Q: The target is the PI-PLC X-box domain of Saccharomyces cerevisiae 1-phosphatidylinositol 4,5-bisphosphate phosphodiesterase 1: YSKPLNHYFIASSHNTYLLGKQIAETPSVEGYIQVLQQGCRCVEIDIWDGENGPVVCHGFLTSAIPLKTVIRVIKKYAFITSPYPLIISLEINCNKDNQKLASLIMREVLAEQLYFVGTRTDKLPSPRELKHKILLKSK

The starting design is an 89-residue minibinder: MSELSPESIKQLGKLISEEAKKYGSIEAFVDRFDSVKEILSFMRLQSEKSGNVSDEALYELYQALKELGDVEKAKELLRELYREAKASQ

The predicted pose of the binder on its target:
């Protein structure tokens, strides 16, 4: 059933973190763009508290980027090389207020492309049924 | 606290003392956290805003909290740092 989705997990995790070891102060947005241009179908986002809402950091002491900026970039590049679903794997480190803001940001930016993996009796639709959909997964 | 250098204890303790004052007490401060992740996220942000906590001190705190792995033990570390700050004046 979900063999195509499982096919993308391992490669995407490896590729997403390679650019995180560049010059420590470089934003990680370019890393997301490059892996999506290469056809990656799973990306990881680590969400932390920021002064003006949730931010994304590649590690504990790396530079932070607003979550909305990262989500907008992911939306822009999600389907340029593939119509098949993209998985965003989330690590939540932020407080509850910023978790609510993160949910709002994802719903507003991703809009009709957003698909929540729910508690339905059928596990996952086929990749064809999920074309141009973005799935959120909790880490 | 044996994993934290004296300078890191000083820097972190000062920040924690300032935050405890904002919340009215050290207990009010630590009681706001439900997880080690929330503590780390908060300390990272407030250290960045203050500018008085080095990256080395934050990294030492990160390692100490990860090793503890338990939120109640992490809160006790924060209390210890607070007590050190109060003792040092």
């Amino acid at each position: 059933y979900s063999k195509p989705l499982n096919h993308y997990f391992i490669a995407s995790s490896h590729n997403t973190y390679l650019l995180g070891k560049q010059i420590a102060e470089t934003p990680s947005v370019e890393g997301y763009i490059q892996v999506l241009q290469q056809g990656c179908r799973c990306v990881e986002i680590d969400i932390w508290d920021g002064e003006n809402g949730p931010v994304v950091c590649h590690g504990f002491l790396t530079s932070a980027i607003p979550l909305k900026t990262v989500i907008r970039v992911i939306k822009k590049y999600a389907f340029i090389t593939s119509p098949y679903p993209l998985i965003i794997s989330l690590e939540i480190n932020c407080n509850k207020d910023n978790q609510k803001l993160a949910s709002l940001i994802m719903r507003e930016v991703l809009a009709e492309q957003l698909y929540f993996v729910g508690t339905r009796t059928d596990k996952l639709p086929s990749p064809r049924e999920l074309k141009h959909k973005i799935l959120l997964k909790s880490k | 606290m044996s994993e934290l250098s004296p300078e890191s204890i000083k820097q972190l303790g000062k920040l924690i003392s300032e935050e405890a004052k904002k919340y009215g007490s050290i207990e009010a401060f630590v009681d706001r956290f439900d997880s080690v992740k929330e503590i780390l996220s908060f300390m990272r942000l407030q250290s960045e805003k203050s500018g008085n906590v080095s990256d080395e001190a934050l990294y030492e705190l990160y390692q100490a909290l990860k090793e503890l792995g338990d939120v109640e033990k992490a809160k006790e570390l924060l209390r210890e740092l607070y007590r050190e700050a109060k003792a040092s004046q």

How does it sit?

A: On binder helix 3, Ser41 hydrogen-bonds to target Asp49 and touches target Trp48 and Asn93, while Leu45 lies against the target's Asp49, Gly50 and Glu51. The binder's Leu40, Arg44, Leu58, Tyr59 and Tyr62, from helices 3 and 4, gather around the target's Phe60–Leu61 loop. Binder Asp34 and Glu38 form salt bridges with target Lys96. All structures and outcomes here are computed rather than measured.

Q: How would Ser8→Thr, Tyr59→Phe, Glu72→Asp and Lys73→Glu alter the binder's engagement?

A: They weaken predicted engagement, so the start remains the incumbent, the design to beat. Without its hydroxyl, residue 59 only grazes target Leu61, although binder Lys37 gains a salt bridge to target Glu91. The other changes lie outside the interface, and no single cause is isolated.

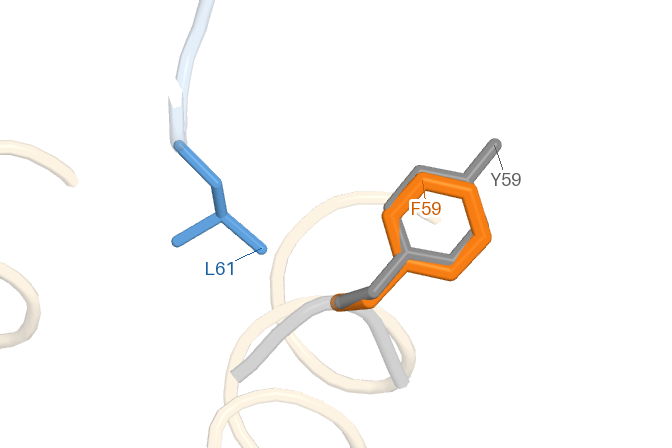
Tyr59→Phe beside target Leu61, with the old side chain gray, the new one orange and the target blue. These views use one predicted model apiece and draw its polar contacts as dashes; only those that persist from model to model count as bonds in the text.

Q: Could Leu40→Trp, Phe42→Asn, Leu58→Phe and Tyr59→Met weaken the interaction?

A: Yes, it is predicted to weaken greatly, and the incumbent stays. The variant has no reliable placement. Both leucines rest on target Phe60 beforehand, so larger rings may crowd it.

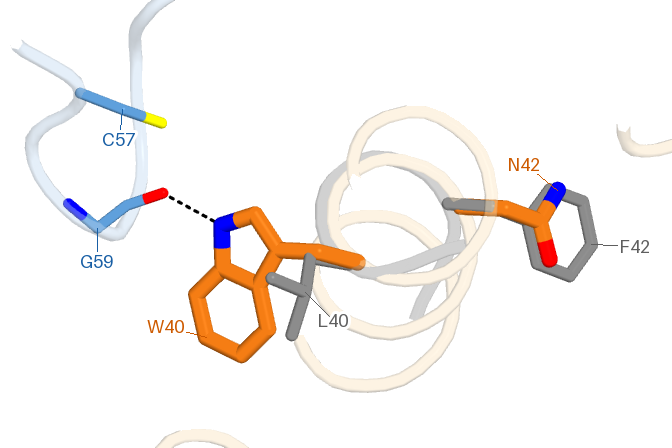
Leu40→Trp and Phe42→Asn near target Cys57 and Gly59, with the old binder overlaid on the new pose.

Q: Tighter or looser binding after Asp55→Asn, Tyr59→Phe and Ala64→Leu?

A: Neither, by prediction, so the incumbent holds. Asn55 settles against target Leu61, Phe59 shifts to target Phe60, and Leu64 makes no lasting contact. Binder Leu40 trades target Phe60 for Trp48, and binder Leu58 leaves target Leu61, so gains and losses may cancel.

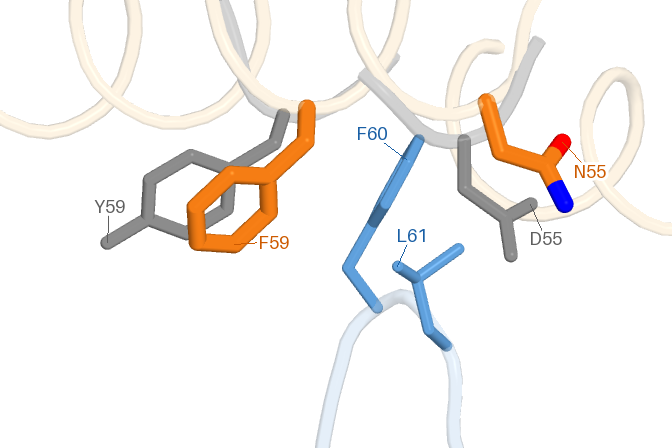
Tyr59→Phe and Asp55→Asn beside target Phe60 and Leu61.

Q: Would the binder bind better or worse after Glu18→Arg, Glu38→Gln, Leu45→Gly and Asp55→Lys?

A: Far worse, as modelled, and the changes are dropped. No dependable pose emerges. Glycine removes the side chain covering target Asp49 to Glu51 and may loosen helix 3, while glutamine cannot keep the salt bridge to target Lys96. Any of the four could contribute.

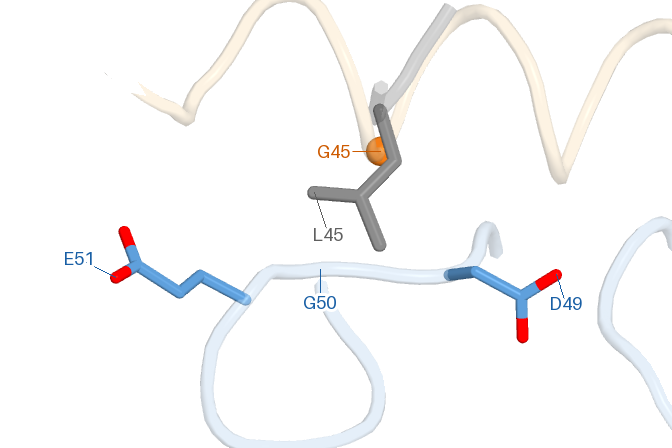
Leu45→Gly beside target Asp49, Gly50 and Glu51.

Q: After Asp34→Glu, Glu38→Gln, Phe42→His and Tyr59→Ile, does the binder attach better?

A: Yes, it is expected to, and this variant becomes the incumbent. Glu34, in a loop, keeps the salt bridge to target Lys96 and now also lies against it, plausibly through its longer reach. Gln38 gives up its bridge and meets target Asn95. His42 still only brushes target Asp49, and Ile59 stays on target Leu61, joined by binder Asp55. The credit belongs to the group.

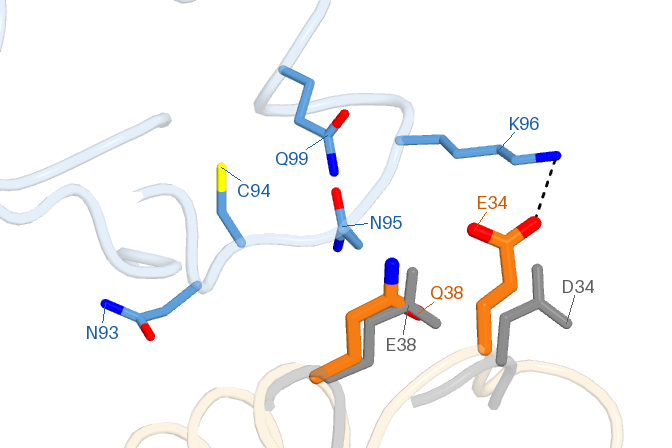
Glu38→Gln and Asp34→Glu near target Asn93, Asn95 and Lys96.

Q: How would Gln38→Leu, Ser41→Tyr, Arg44→Tyr and Leu45→His affect engagement?

A: Predicted engagement falls sharply, and the incumbent stands. The binder finds no convincing position. Ser41 and Arg44 both hydrogen-bond to target Asp49 in the incumbent, and bulky tyrosines probably cannot reproduce that geometry.

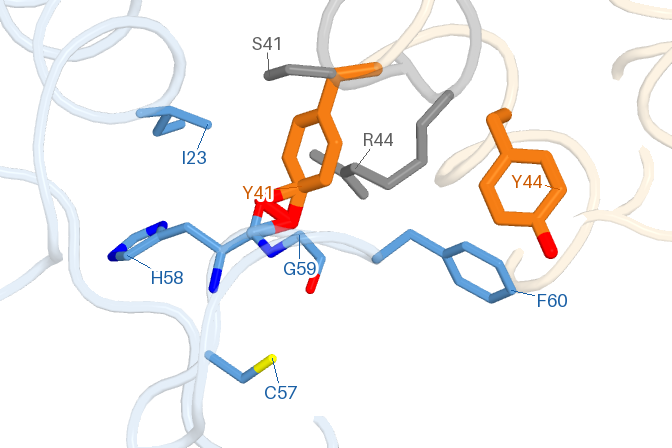
Ser41→Tyr and Arg44→Tyr near target Cys57, His58 and Phe60, with the old binder overlaid on the new pose.

Q: Could Lys21→Glu, Tyr23→Ala and Asn52→Leu weaken the interaction?

A: Unlikely; it is predicted to stay similar, and the incumbent is kept. These positions, in helix 1 and a loop, have no consistent target contact before or after.

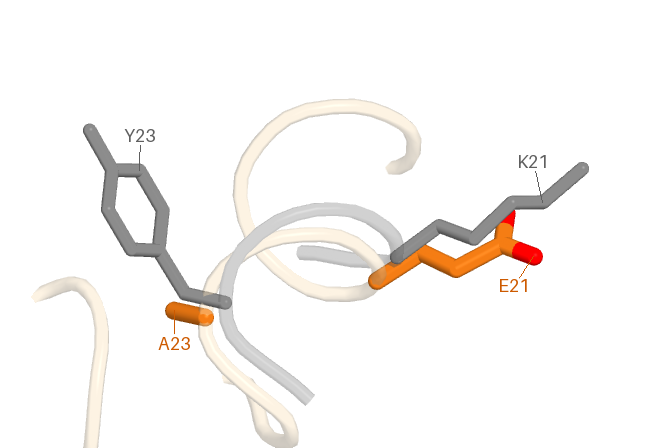
Lys21→Glu and Tyr23→Ala, with no target residue near enough to draw.

Q: Tighter or looser after Ser41→Tyr, Leu45→Lys, Lys49→Asn and Asp55→Phe?

A: Much looser, by prediction, so nothing carries forward. No trustworthy pose appears. Again Ser41 and Leu45 are replaced together, which suggests that their fit around target Asp49 matters, without separating their roles.

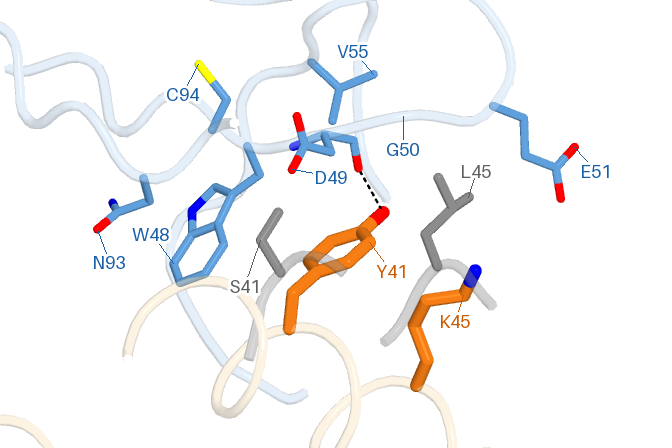
Ser41→Tyr and Leu45→Lys near target Trp48, Asp49, Glu51 and Asn93.

Q: Better or worse binding after Ile16→Val, Ser47→Ala, Asp55→Lys and Ala87→Lys?

A: Better, as computed, making this the incumbent. Lys55 touches target Leu61 as the aspartate does, and the others stay clear of the target, so contacts don't explain the gain. Alanine might stabilize helix 3.

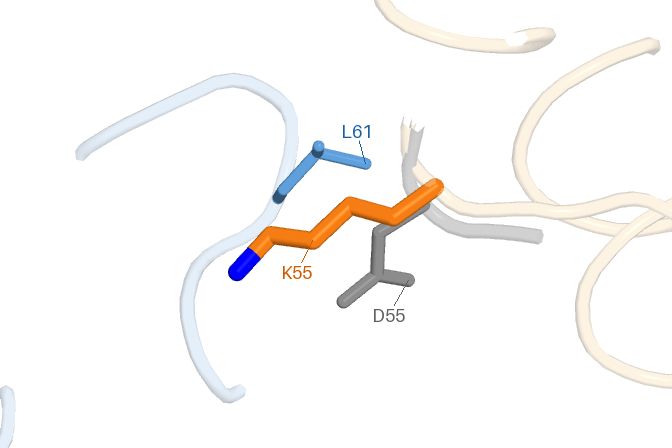
Asp55→Lys beside target Leu61.

Q: Does the binder attach better after Lys14→Ala, Lys21→Glu and Val36→Pro?

A: Yes, predicted attachment improves, and this variant takes over as incumbent. None of these residues steadily touches the target, leaving the reason unclear. Proline may suit the start of helix 3.

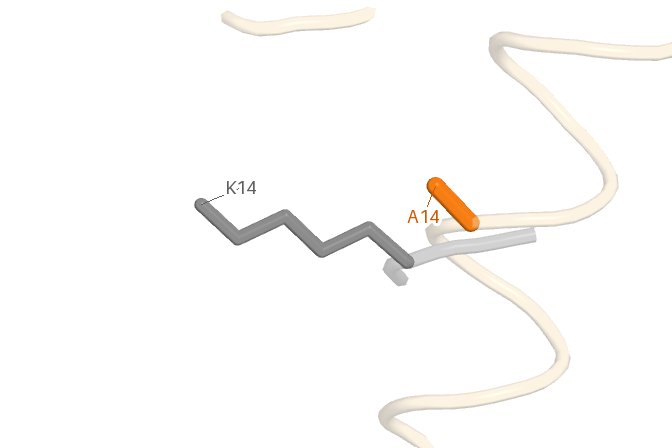
Lys14→Ala, with no target residue close enough to show.

Q: How would Val16→Ile, Leu45→Val, Gln63→Lys and Val71→Leu alter engagement?

A: They weaken modelled engagement, so the incumbent remains. The shorter Val45 keeps target Asp49 and Gly50 but misses Glu51. Binder Ser41 shifts its packing from target Asn93 to Asp49, and binder Arg44 picks up target Leu61. As the only change at the interface, Val45 is the likeliest cause, though unproven.

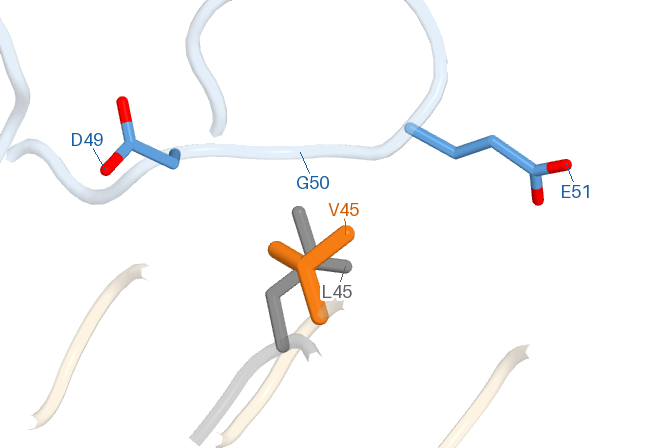
Leu45→Val beside target Asp49, Gly50 and Glu51.

Q: Could Lys10→Arg, Arg32→Gln and Leu45→Gly weaken the interaction?

A: Yes, severely, according to the prediction, and the incumbent stays. The binder cannot be placed with confidence. Of the replaced residues only Leu45 touches the target, and the milder setback with valine fits a need for side-chain reach there.

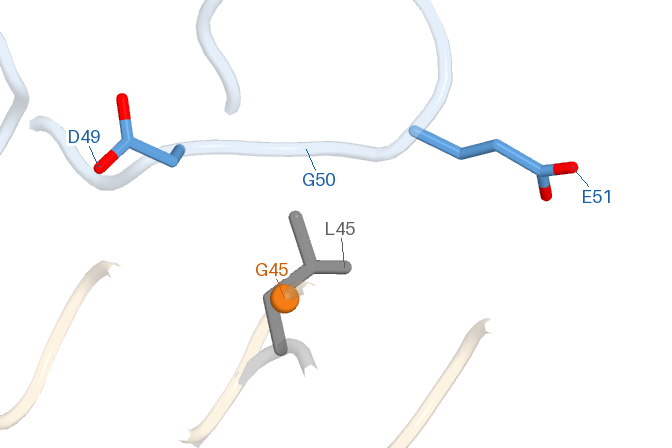
Leu45→Gly next to target Asp49, Gly50 and Glu51.

Q: Tighter or looser after Lys37→Ser, Lys49→Arg and Tyr62→Trp?

A: Neither, really; predicted binding is similar and the incumbent holds. Ser37 still meets target Asn93, and Trp62 still meets target Phe60. Binder Arg49 turns a simple contact with target Glu51 into a salt bridge, perhaps offset by binder Gln38 leaving target Asn95.

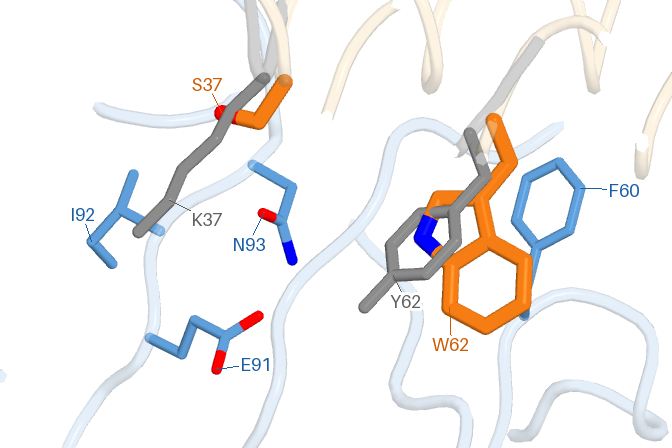
Lys37→Ser and Tyr62→Trp near target Phe60, Glu91 and Asn93.

Q: Would it bind better or worse after Leu40→Tyr, Ser41→Met and Ile59→Met?

A: Far worse, as predicted, leaving the incumbent in place. No credible pose remains. Methionine lacks the hydroxyl that Ser41 offers target Asp49, and added bulk at binder positions 40 and 41 may crowd target Trp48, which both touch in the incumbent.

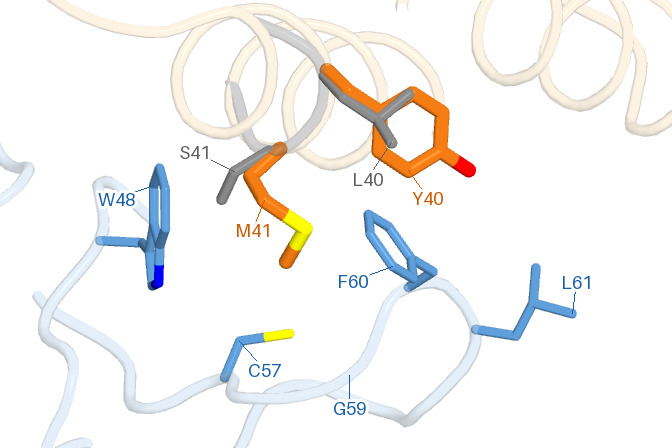
Ser41→Met and Leu40→Tyr near target Trp48, Phe60 and Leu61, with the old binder overlaid on the new pose.

Q: Which design comes out best?

A: The incumbent, with this sequence: MSELSPESIKQLGALVSEEAEKYGSIEAFVDRFESPKQILSHMRLQAEKSGNVSKEALIELYQALKELGDVEKAKELLRELYREAKKSQ

It carries Asp34→Glu, Glu38→Gln, Phe42→His and Tyr59→Ile; then Ile16→Val, Ser47→Ala, Asp55→Lys and Ala87→Lys; then Lys14→Ala, Lys21→Glu and Val36→Pro. It is predicted to bind far better than the start, with moderate confidence in the interface.

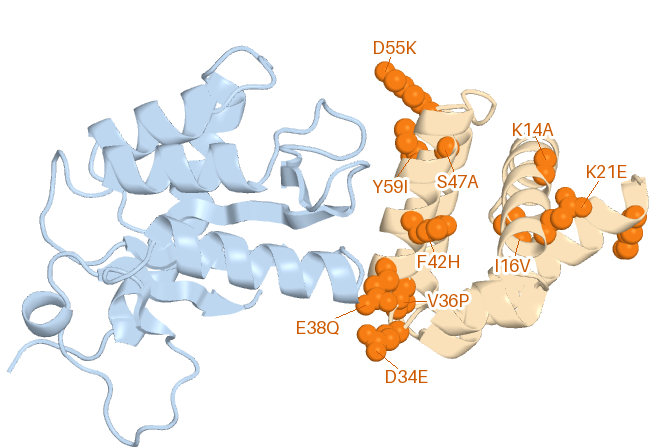
The final complex, with the target pale blue, the binder pale orange and side chains differing from the start as orange spheres.

Q: What does this target want from a binder?

A: The predictions favor a small hydrogen-bonding serine at binder position 41 and an arginine at 44, both engaging target Asp49, with a leucine at 45 spanning target Asp49 to Glu51. Around target Phe60 and Leu61, they favor leucines at binder positions 40 and 58, a hydrophobic residue such as isoleucine at 59, and an aromatic ring at 62. An acidic residue at 34 pairs with target Lys96.

They disfavor shortening residue 45 or putting bulky side chains at 40 and 41, though these lessons all come from changes made in groups.